A phenylalanine on a helix, flanked in sequence by a tyrosine and a leucine, marks the site studied here on a type II toxin-antitoxin system VapC family toxin from a Candidatus Bathyarchaeota archaeon. Charged side chains lie around this hydrophobic patch. The binder is an antibody Fv. All structures and binding outcomes described here are computed, and none is measured.

Target sequence: MVFDSYAWIEYFLGSDSGRVVKNYIDVEEVVTPSIVLAEVARKYLREGVKEEDVFKRLNFIVASGTVTEIDAELSMAAAKAYLELFAKAKAEKLKRPSLTDGIVLATGRILGAKIVTGDEHFKGLAEVVYIG

Starting Fv: VH: QVQLVQSGAEVKKPGASVKVSCKGSGYIFTEGRLHWVRQAPGQRLEWIGEINPHKGNAKYNQKFKGRVTLTVDISASTAYMELSSLRSEDTAVYYCARADLLQSVSEDPLIWGQGTLVTVSS VL: DVVMTQSPLSLPVTPGEPASISCRSSQSLLNSKGYNYPNWYLQKPGQSPQLLIYGASNRASGVPDRFSGSGSGTDFTLKISRVEAEDVGVYYCMQALGGLLTFGQGTKVEIK

Predicted complex (target, then binder):
Amino acid sequence: MVFDSYAWIEYFLGSDSGRVVKNYIDVEEVVTPSIVLAEVARKYLREGVKEEDVFKRLNFIVASGTVTEIDAELSMAAAKAYLELFAKAKAEKLKRPSLTDGIVLATGRILGAKIVTGDEHFKGLAEVVYIG
Amino acid sequence: QVQLVQSGAEVKKPGASVKVSCKGSGYIFTEGRLHWVRQAPGQRLEWIGEINPHKGNAKYNQKFKGRVTLTVDISASTAYMELSSLRSEDTAVYYCARADLLQSVSEDPLIWGQGTLVTVSS
Amino acid sequence: DVVMTQSPLSLPVTPGEPASISCRSSQSLLNSKGYNYPNWYLQKPGQSPQLLIYGASNRASGVPDRFSGSGSGTDFTLKISRVEAEDVGVYYCMQALGGLLTFGQGTKVEIK
């Protein structure tokens, strides 16, 4: 299962969506794209969370599964996935997706893994477990 | 140092209400679930319900449906349990307990408050 | 609902002797990855519960190695290899499957 920053934040909140994420942590292999760690860190720092506490969350994510890096194959797949998400967002009148959304989708596709997210850009995709 | 500090003991008459507070410190108050559990004299621990401080949504043990309300004040890092229509069998120690979500195991370990004795006497 | 059943409910012990407490759940607590869900808590006299064992067999930080947990599925055991005076209190098994907390009846361990 590939987790984005939405999934990890809901997990740490202990929300109802976070319980779905916890159930996947318990029974599935967890994969986190490396850029998602940076997004989680940025969100907590923006909210005024102390660096020590941010590192505890990042270390938990790293310990919970595999952190994937960005290589040439993933970079190309992410660019294609981004353009697909951009067209979908335009058709659905959503805000522009980020390149990180493309990286998350491409990671799931290369690994043949489902993506756990509540980001509206992913809603309705066959490879997505939507928790929003 | 994660701490949950509860309000002091209360004595109530049947039919009254009680509101117990639980102040959290040493963690991000909006993270994790907060549970309420009670223990009547000589009885087992009994789950009352839980609340997500972030959204303020609660789930309740059906046994207490309609008599218990769980709330939070995020700015004060404080949760509240209010139990109404008190009966003598509601005499118990009431605990708040927090799920520790930095464990990767299947159950959330709990960190407990010190307990609040509520005595309901006729 | 999952029902947790403990035995014995009262366990008088002599210091230095072993003690064993069993807990049975009405449903399997084993997930597809082989994790067991139950936790064990000790409530010392006048105190709140404190975690001893999580995931059926893992000792919590600071818990002496004389405490051990075992079992799988529906049957779980807490063992104390040599009971000490500080070990008196009520022992509870607990599960949180699906977010609902359920506790066993408790086992009162006391010095005879």
């Amino acid at each position: 299962m590939v987790f984005d920053s939405y999934a990890w934040i809901e997990y740490f909140l202990g929300s109802d969506s976070g319980r779905v994420v916890k159930n996947y942590i318990d029974v599935e292999e967890v994969v986190t794209p490396s850029i998602v760690l940076a997004e989680v860190a940025r969100k907590y720092l923006r909210e005024g969370v102390k660096e020590e506490d941010v590192f505890k969350r990042l270390n938990f994510i790293v310990a919970s599964g595999t952190v994937t890096e960005i290589d040439a194959e993933l970079s190309m797949a992410a660019a294609k996935a981004y353009l697909e998400l951009f067209a979908k967002a335009k058709a659905e009148k959503l805000k522009r997706p980020s390149l990180t959304d493309g990286i998350v989708l491409a990671t799931g596709r290369i690994l043949g893994a489902k993506i756990v997210t509540g980001d509206e850009h992913f809603k309705g995709l066959a490879e997505v477990v939507y928790i929003g | 140092q994660v701490q949950l500090v509860q309000s002091g003991a209360e004595v109530k008459k049947p039919g009254a209400s009680v509101k117990v507070s639980c102040k959290g410190s040493g963690y991000i108050f909006t993270e994790g679930r907060l549970h309420w559990v009670r223990q009547a004299p000589g009885q087992r621990l009994e789950w009352i319900g839980e609340i997500n401080p972030h959204k303020g949504n609660a789930k309740y043990n059906q046994k207490f449906k309609g008599r218990v309300t769980l709330t939070v004040d995020i700015s004060a890092s404080t949760a509240y349990m209010e139990l109404s229509s008190l009966r003598s069998e509601d005499t118990a120690v009431y605990y708040c307990a927090r799920a520790d979500l930095l464990q990767s195991v299947s159950e959330d370990p709990l960190i407990w408050g010190q307990g609040t004795l509520v005595t309901v006497s006729s | 609902d999952v029902v947790m059943t403990q035995s014995p409910l009262s366990l008088p012990v002599t210091p230095g002797e072993p003690a064993s407490i069993s807990c049975r759940s009405s449903q399997s607590l084993l997930n597809s990855k082989g994790y067991n869900y139950p936790n064990w808590y000790l409530q010392k006299p006048g105190q709140s519960p404190q975690l001893l064992i999580y995931g059926a067999s893992n000792r919590a930080s600071g818990v002496p190695d004389r405490f051990s947990g075992s079992g799988s599925g529906t049957d779980f055991t807490l063992k104390i290899s040599r009971v000490e005076a500080e070990d008196v209190g009520v022992y509870y098994c607990m599960q949180a499957l699906g977010g609902l907390l359920t506790f066993g009846q408790g086992t009162k361990v006391e010095i005879k």

Residues are numbered sequentially along each chain. At the start, heavy-chain L101 and L102 in CDR-H3 cover target Y11, F12 and F60, while heavy-chain E31, E50 and D108 pair with target R57, R19 and K22, respectively. Each design is built on the best one so far, called the template, and compared with it.

The first design makes the heavy-chain changes Q103L and D108K. Q103 only grazes target F60, whereas D108 lies against target K22 in a salt bridge. Relative to the template, the pair is predicted to disfavor complex formation. No reliable binding geometry emerges, but a lysine facing K22 would plausibly turn attraction into repulsion. Neither change is kept.

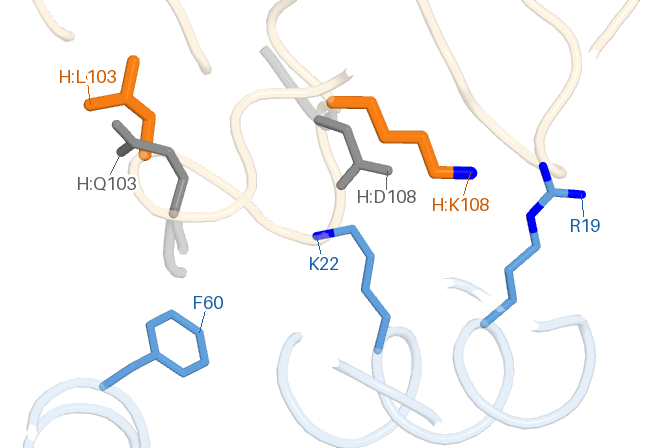
Heavy-chain D108K and Q103L are overlaid on the template's pose near target R19, K22 and F60, with old side chains gray, new ones orange and target residues blue. Here and below, any dashes link polar atoms that lie close in one sampled model; some don't hold up in repeat predictions, and the text doesn't count them.

The next design combines heavy-chain R33Y and L102P. R33 rests against target G14 and R19, and L102 against target F12 and F60. Predicted binding goes down, and the template stays. The variant cannot be placed with confidence. Proline may cost hydrophobic contact and distort CDR-H3, although its effect cannot be separated from the tyrosine's.

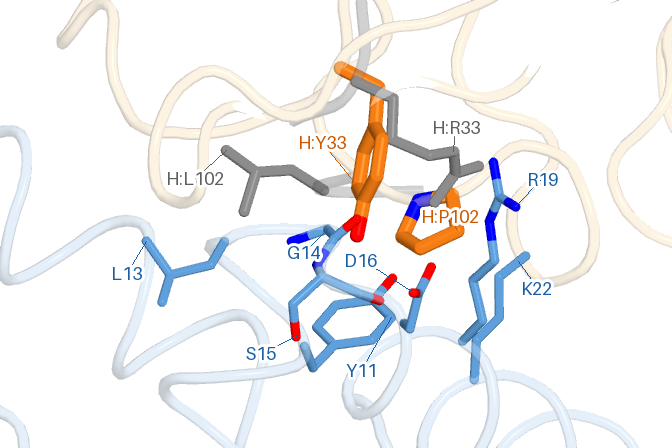
Heavy-chain R33Y and L102P are overlaid on the template's pose near target Y11, L13, G14 and R19.

Heavy-chain L102G is then paired with light-chain K33S. The leucine contacts target F12 and F60; the lysine runs along target D26, V27 and E28 and hydrogen-bonds to the E28 backbone. The computed direction of binding is downward, so both changes are dropped. The pose is uncertain, but shortening these side chains probably gives up contact in separate parts of the site.

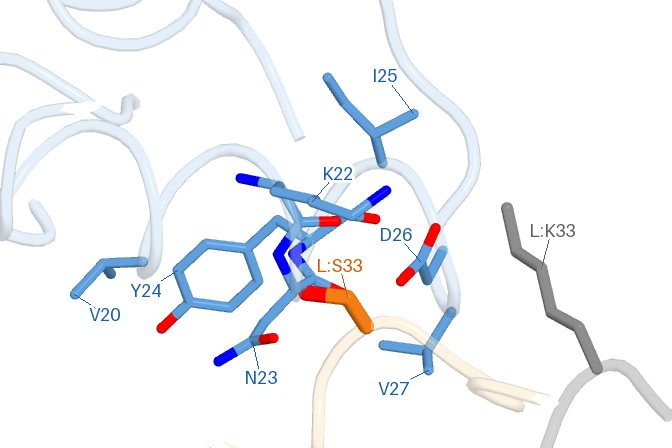
Light-chain K33S is overlaid on the template's pose beside target K22 through V27.

Another design carries heavy-chain G32K and light-chain Y35N. G32 makes a backbone-to-backbone hydrogen bond with target L13, and Y35 just reaches target D26. This variant is expected to bind less tightly than the template and is set aside. Its contacts are unresolved. One possibility is that backbones this close leave no room for a lysine.

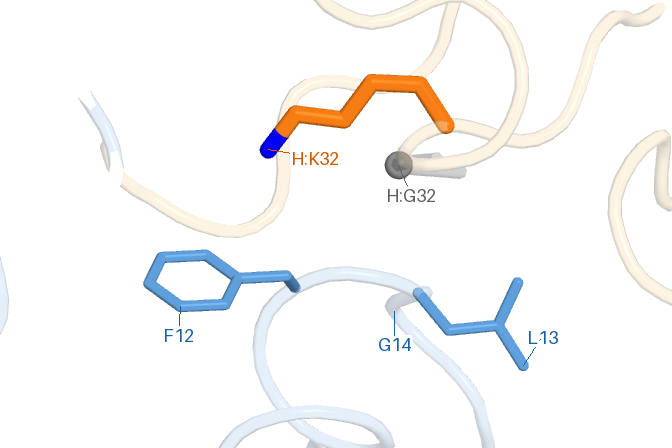
Heavy-chain G32K is shown with target F12, L13 and G14.

Consider next heavy-chain E31Q and S106N. E31 touches target F12, hydrogen-bonds to Y44 and forms a salt bridge with R57, while S106 brushes target K22 and D26. With these changes, the Fv ranks below the template in predicted binding, and neither is retained. No dependable pose is available. Glutamine has nearly the shape of glutamate but no charge, so a lost pairing with R57 is a reasonable suspect.

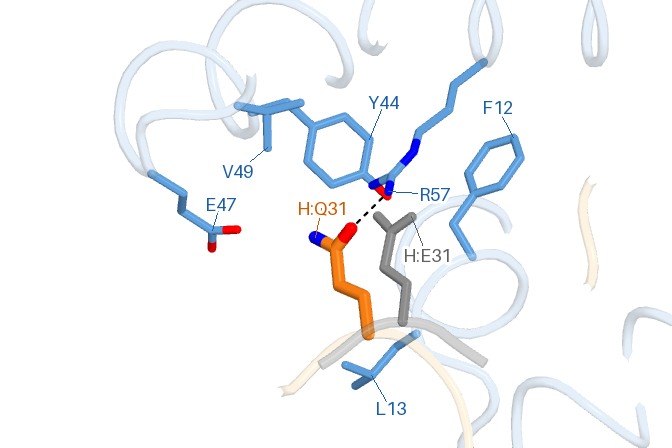
Heavy-chain E31Q is shown with target F12, Y44 and R57.

Heavy-chain R33Y now appears with heavy-chain N57K. R33 contacts target G14 and holds its positive charge close to target R19; N57 scarcely meets target D16. In the model, the pair favors complex formation, and this design becomes the template. Y33 lies against R19, and K57 forms a salt bridge with D16. Heavy-chain N52 and S106 gain hydrogen bonds to the target L13 backbone and D26, respectively, while some packing on target K22 and V27 is lost. Relief of repulsion at R19 is a plausible contributor, though neither change is tested alone. The result also points to proline as the likelier liability in the earlier R33Y design.

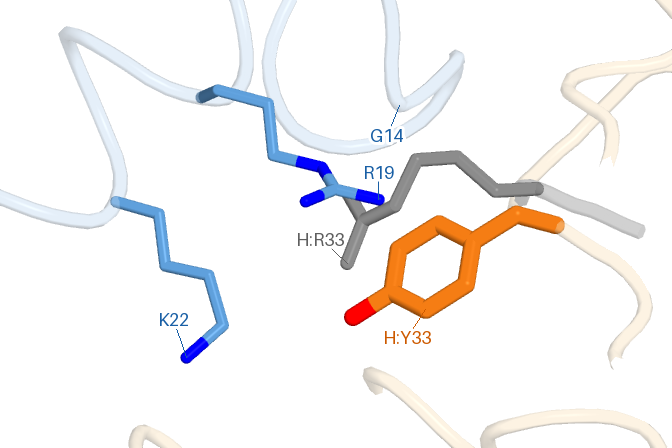
Heavy-chain R33Y is shown with target G14, R19 and K22.

The following design introduces heavy-chain N52T and light-chain Y35F. N52 hydrogen-bonds to the backbone of target L13 and G14, and Y35 has no persistent contact in this template. Predicted binding goes up, and both changes are carried forward. T52 only skims target L13, G14 and S15, and F35 only skims target D26. These contacts do not explain the gain, which comes despite the loss of hydrogen bonds.

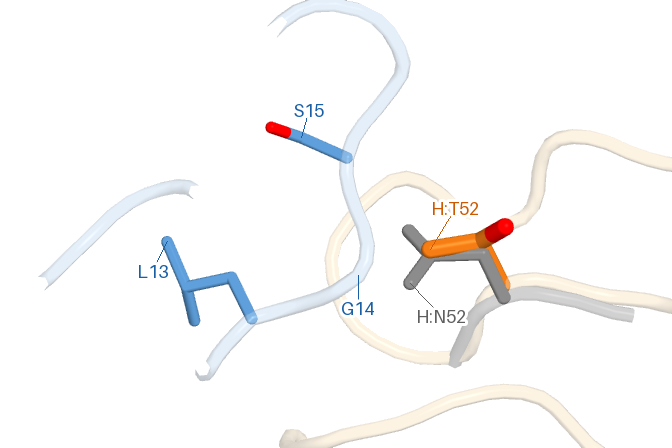
Heavy-chain N52T is shown with target L13, G14 and S15.

Heavy-chain Y33F and V105S come next. Y33 rests on target G14 and R19, while V105 lightly touches target Y11, I25, D26 and F60. Modelled binding moves downward, leaving the template in place. S105 fits against Y11 and I25 and hydrogen-bonds to D26 and, through its backbone, to target K22. F33, however, hardly reaches R19, heavy-chain K57 loses its packing on target D16, and light-chain N31 loses its bond to the D26 backbone. The tyrosine hydroxyl may help seat the ring, or serine's new bonds may not repay the cost of shedding water.

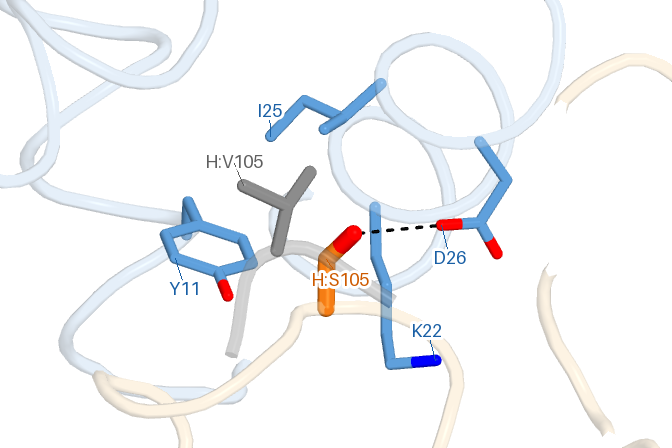
Heavy-chain V105S is shown near target Y11, K22, I25 and D26, with the template overlaid on the new pose.

In the light chain, N31V is combined with K33Q. N31 hydrogen-bonds to the backbone of target D26. K33 bonds to the backbone of target I25 and E28 and extends along D26, V27 and E28. By prediction, the variant should bind less tightly than the template, and it is not kept. V31 makes no lasting contact, Q33 retains only V27, and heavy-chain packing on target L13 and D16 is reduced. The loss of hydrogen bonds to this stretch of backbone is a likely cause.

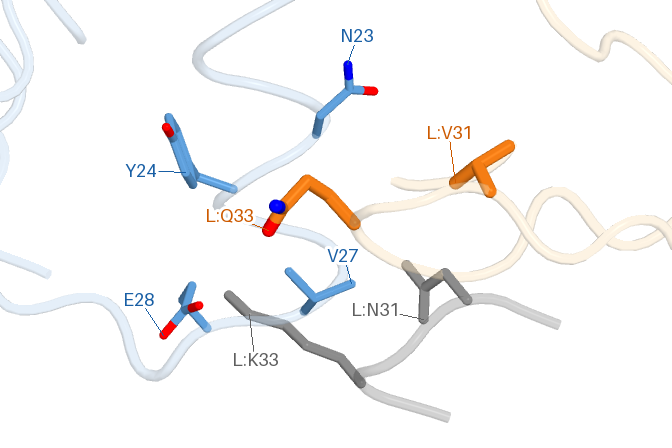
Light-chain K33Q and N31V are shown near target N23, Y24, V27 and E28, with the template overlaid on the new pose.

The next design makes heavy-chain Y33W and T52N. Y33 lies against target G14 and R19, and T52 sits at the fringe of target L13, G14 and S15. With these changes, the Fv is predicted to rank below the template, which stays. W33 keeps the tyrosine's contacts and adds a hydrogen bond to the G14 backbone, and N52 recovers its backbone bonds. However, heavy-chain D108 loses its salt bridge with target K22. The larger ring may shift the interface, or asparagine may suit position 52 less well than threonine.

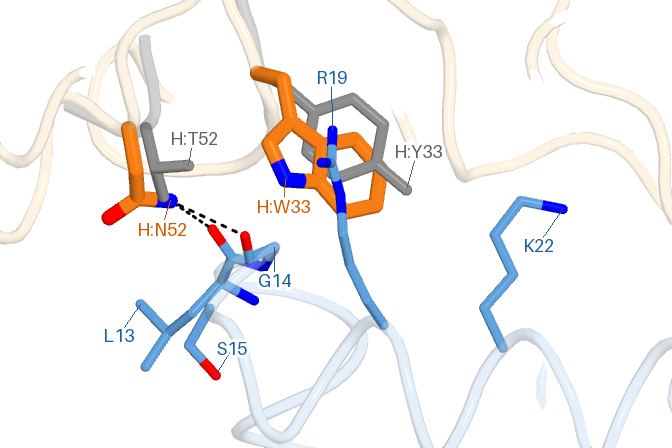
Heavy-chain Y33W and T52N are shown with target L13, G14, R19 and K22.

Heavy-chain K57N is then joined by heavy-chain E107S. K57 forms a salt bridge with target D16, whereas E107 has no consistent contact. The direction of computed binding is upward, and this design becomes the template. Neither N57 nor S107 holds a contact with the target, so direct interactions do not account for the result. The bridge to D16 appears dispensable, at least when E107 is replaced as well.

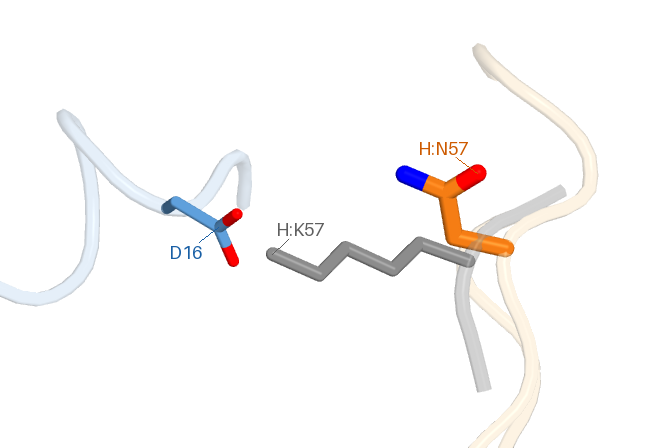
Heavy-chain K57N is shown with target D16.

Another design carries heavy-chain I28E and L102M. I28 nestles against target Y44, V49 and R57, and L102 against target F12, R57 and F60. Relative to the template, the pair is predicted to disfavor complex formation strongly, and it is dropped. M102 keeps the leucine's partners and adds target K56, but E28 merely grazes R57. Nearby, heavy-chain E31 loses its hold on Y44, and heavy-chain G32 loses its backbone bond to F12. This suggests that a charge in place of isoleucine unseats CDR-H1, though methionine may share the blame.

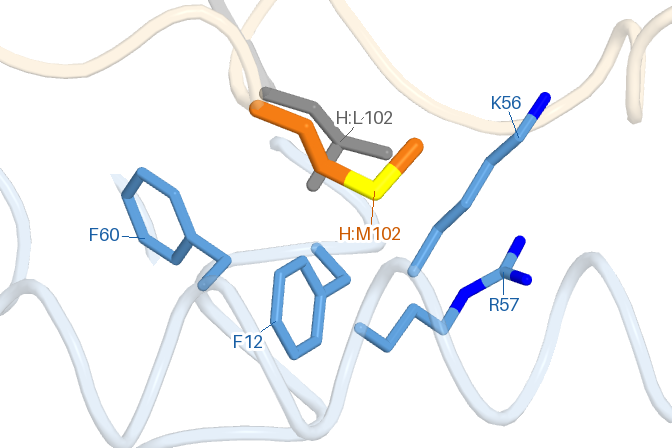
Heavy-chain L102M is shown with target F12, K56, R57 and F60.

Heavy-chain E50D and L101V each shorten a side chain by one carbon. E50 pairs with target R19, and L101 lies against target Y11 and bonds to it through its own backbone. Predicted binding falls far below the template's, and neither change is kept. Yet D50 retains the salt bridge, and V101 retains the Y11 contacts and also touches target F12. Heavy-chain V105 loses contact with target I25, which hardly explains so large a drop. The shorter side chains may reach their partners only at the expense of the surrounding fit.

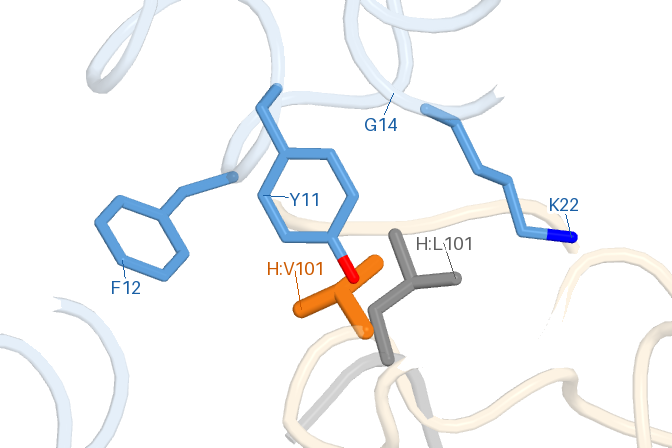
Heavy-chain L101V is shown with target Y11, F12, G14 and K22.

Heavy-chain E50W is paired with heavy-chain S106L. E50 forms the salt bridge with target R19, and S106 lies at the edge of target K22 and D26. Modelled binding moves sharply downward, and the template stands. No trustworthy pose results. Tryptophan removes the charge that complements R19, and leucine brings a hydrophobic group near charged residues, so either could be responsible.

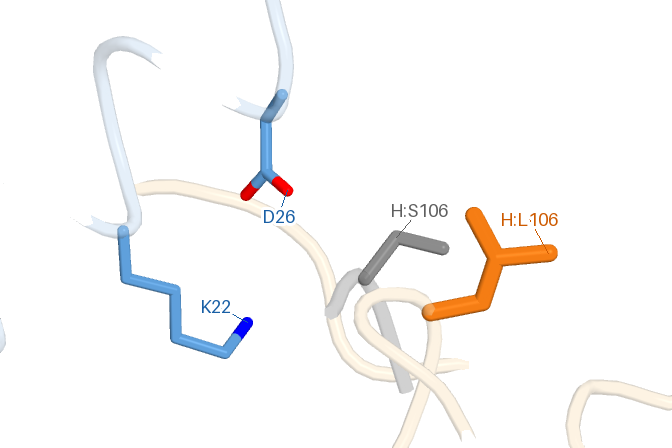
Heavy-chain S106L is shown with target K22 and D26.

The best design overall carries heavy-chain R33Y, N52T and E107S and light-chain Y35F, with heavy-chain position 57 back at asparagine. It ranks far above the starting Fv in predicted binding, and its interface is modelled with moderate confidence.

Final Fv: VH: QVQLVQSGAEVKKPGASVKVSCKGSGYIFTEGYLHWVRQAPGQRLEWIGEITPHKGNAKYNQKFKGRVTLTVDISASTAYMELSSLRSEDTAVYYCARADLLQSVSSDPLIWGQGTLVTVSS VL: DVVMTQSPLSLPVTPGEPASISCRSSQSLLNSKGFNYPNWYLQKPGQSPQLLIYGASNRASGVPDRFSGSGSGTDFTLKISRVEAEDVGVYYCMQALGGLLTFGQGTKVEIK

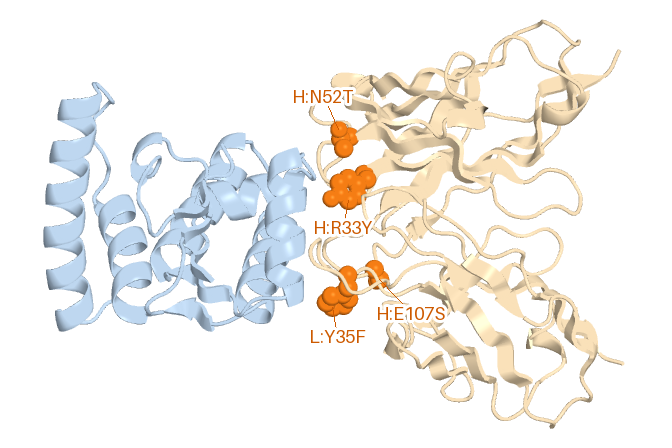
The whole final complex is shown with the target pale blue, the binder pale orange and the side chains that differ from the start as orange spheres.

Against this target, the predictions favor hydrophobic contacts bordered by acidic side chains, although paired changes make each single preference an inference. In the heavy chain, I28 covers target Y44 and V49, while L101, L102 and V105 cover target Y11, F12, I25 and F60. Heavy-chain E31, E50 and D108 complement target R57, R19 and K22. Beside target L13 and G14, the favored heavy-chain residues are glycine at 32 for a close backbone approach, tyrosine at 33 and threonine at 52. In the light chain, N31, K33 and F35 are favored near the target stretch from N23 to V27.

The predictions argue against positive charge facing target R19 or K22, against neutralizing or shortening the bridging acids, and against trimming the aliphatic side chains or making them polar. An added hydrogen bond or salt bridge is not enough on its own to expect tighter binding.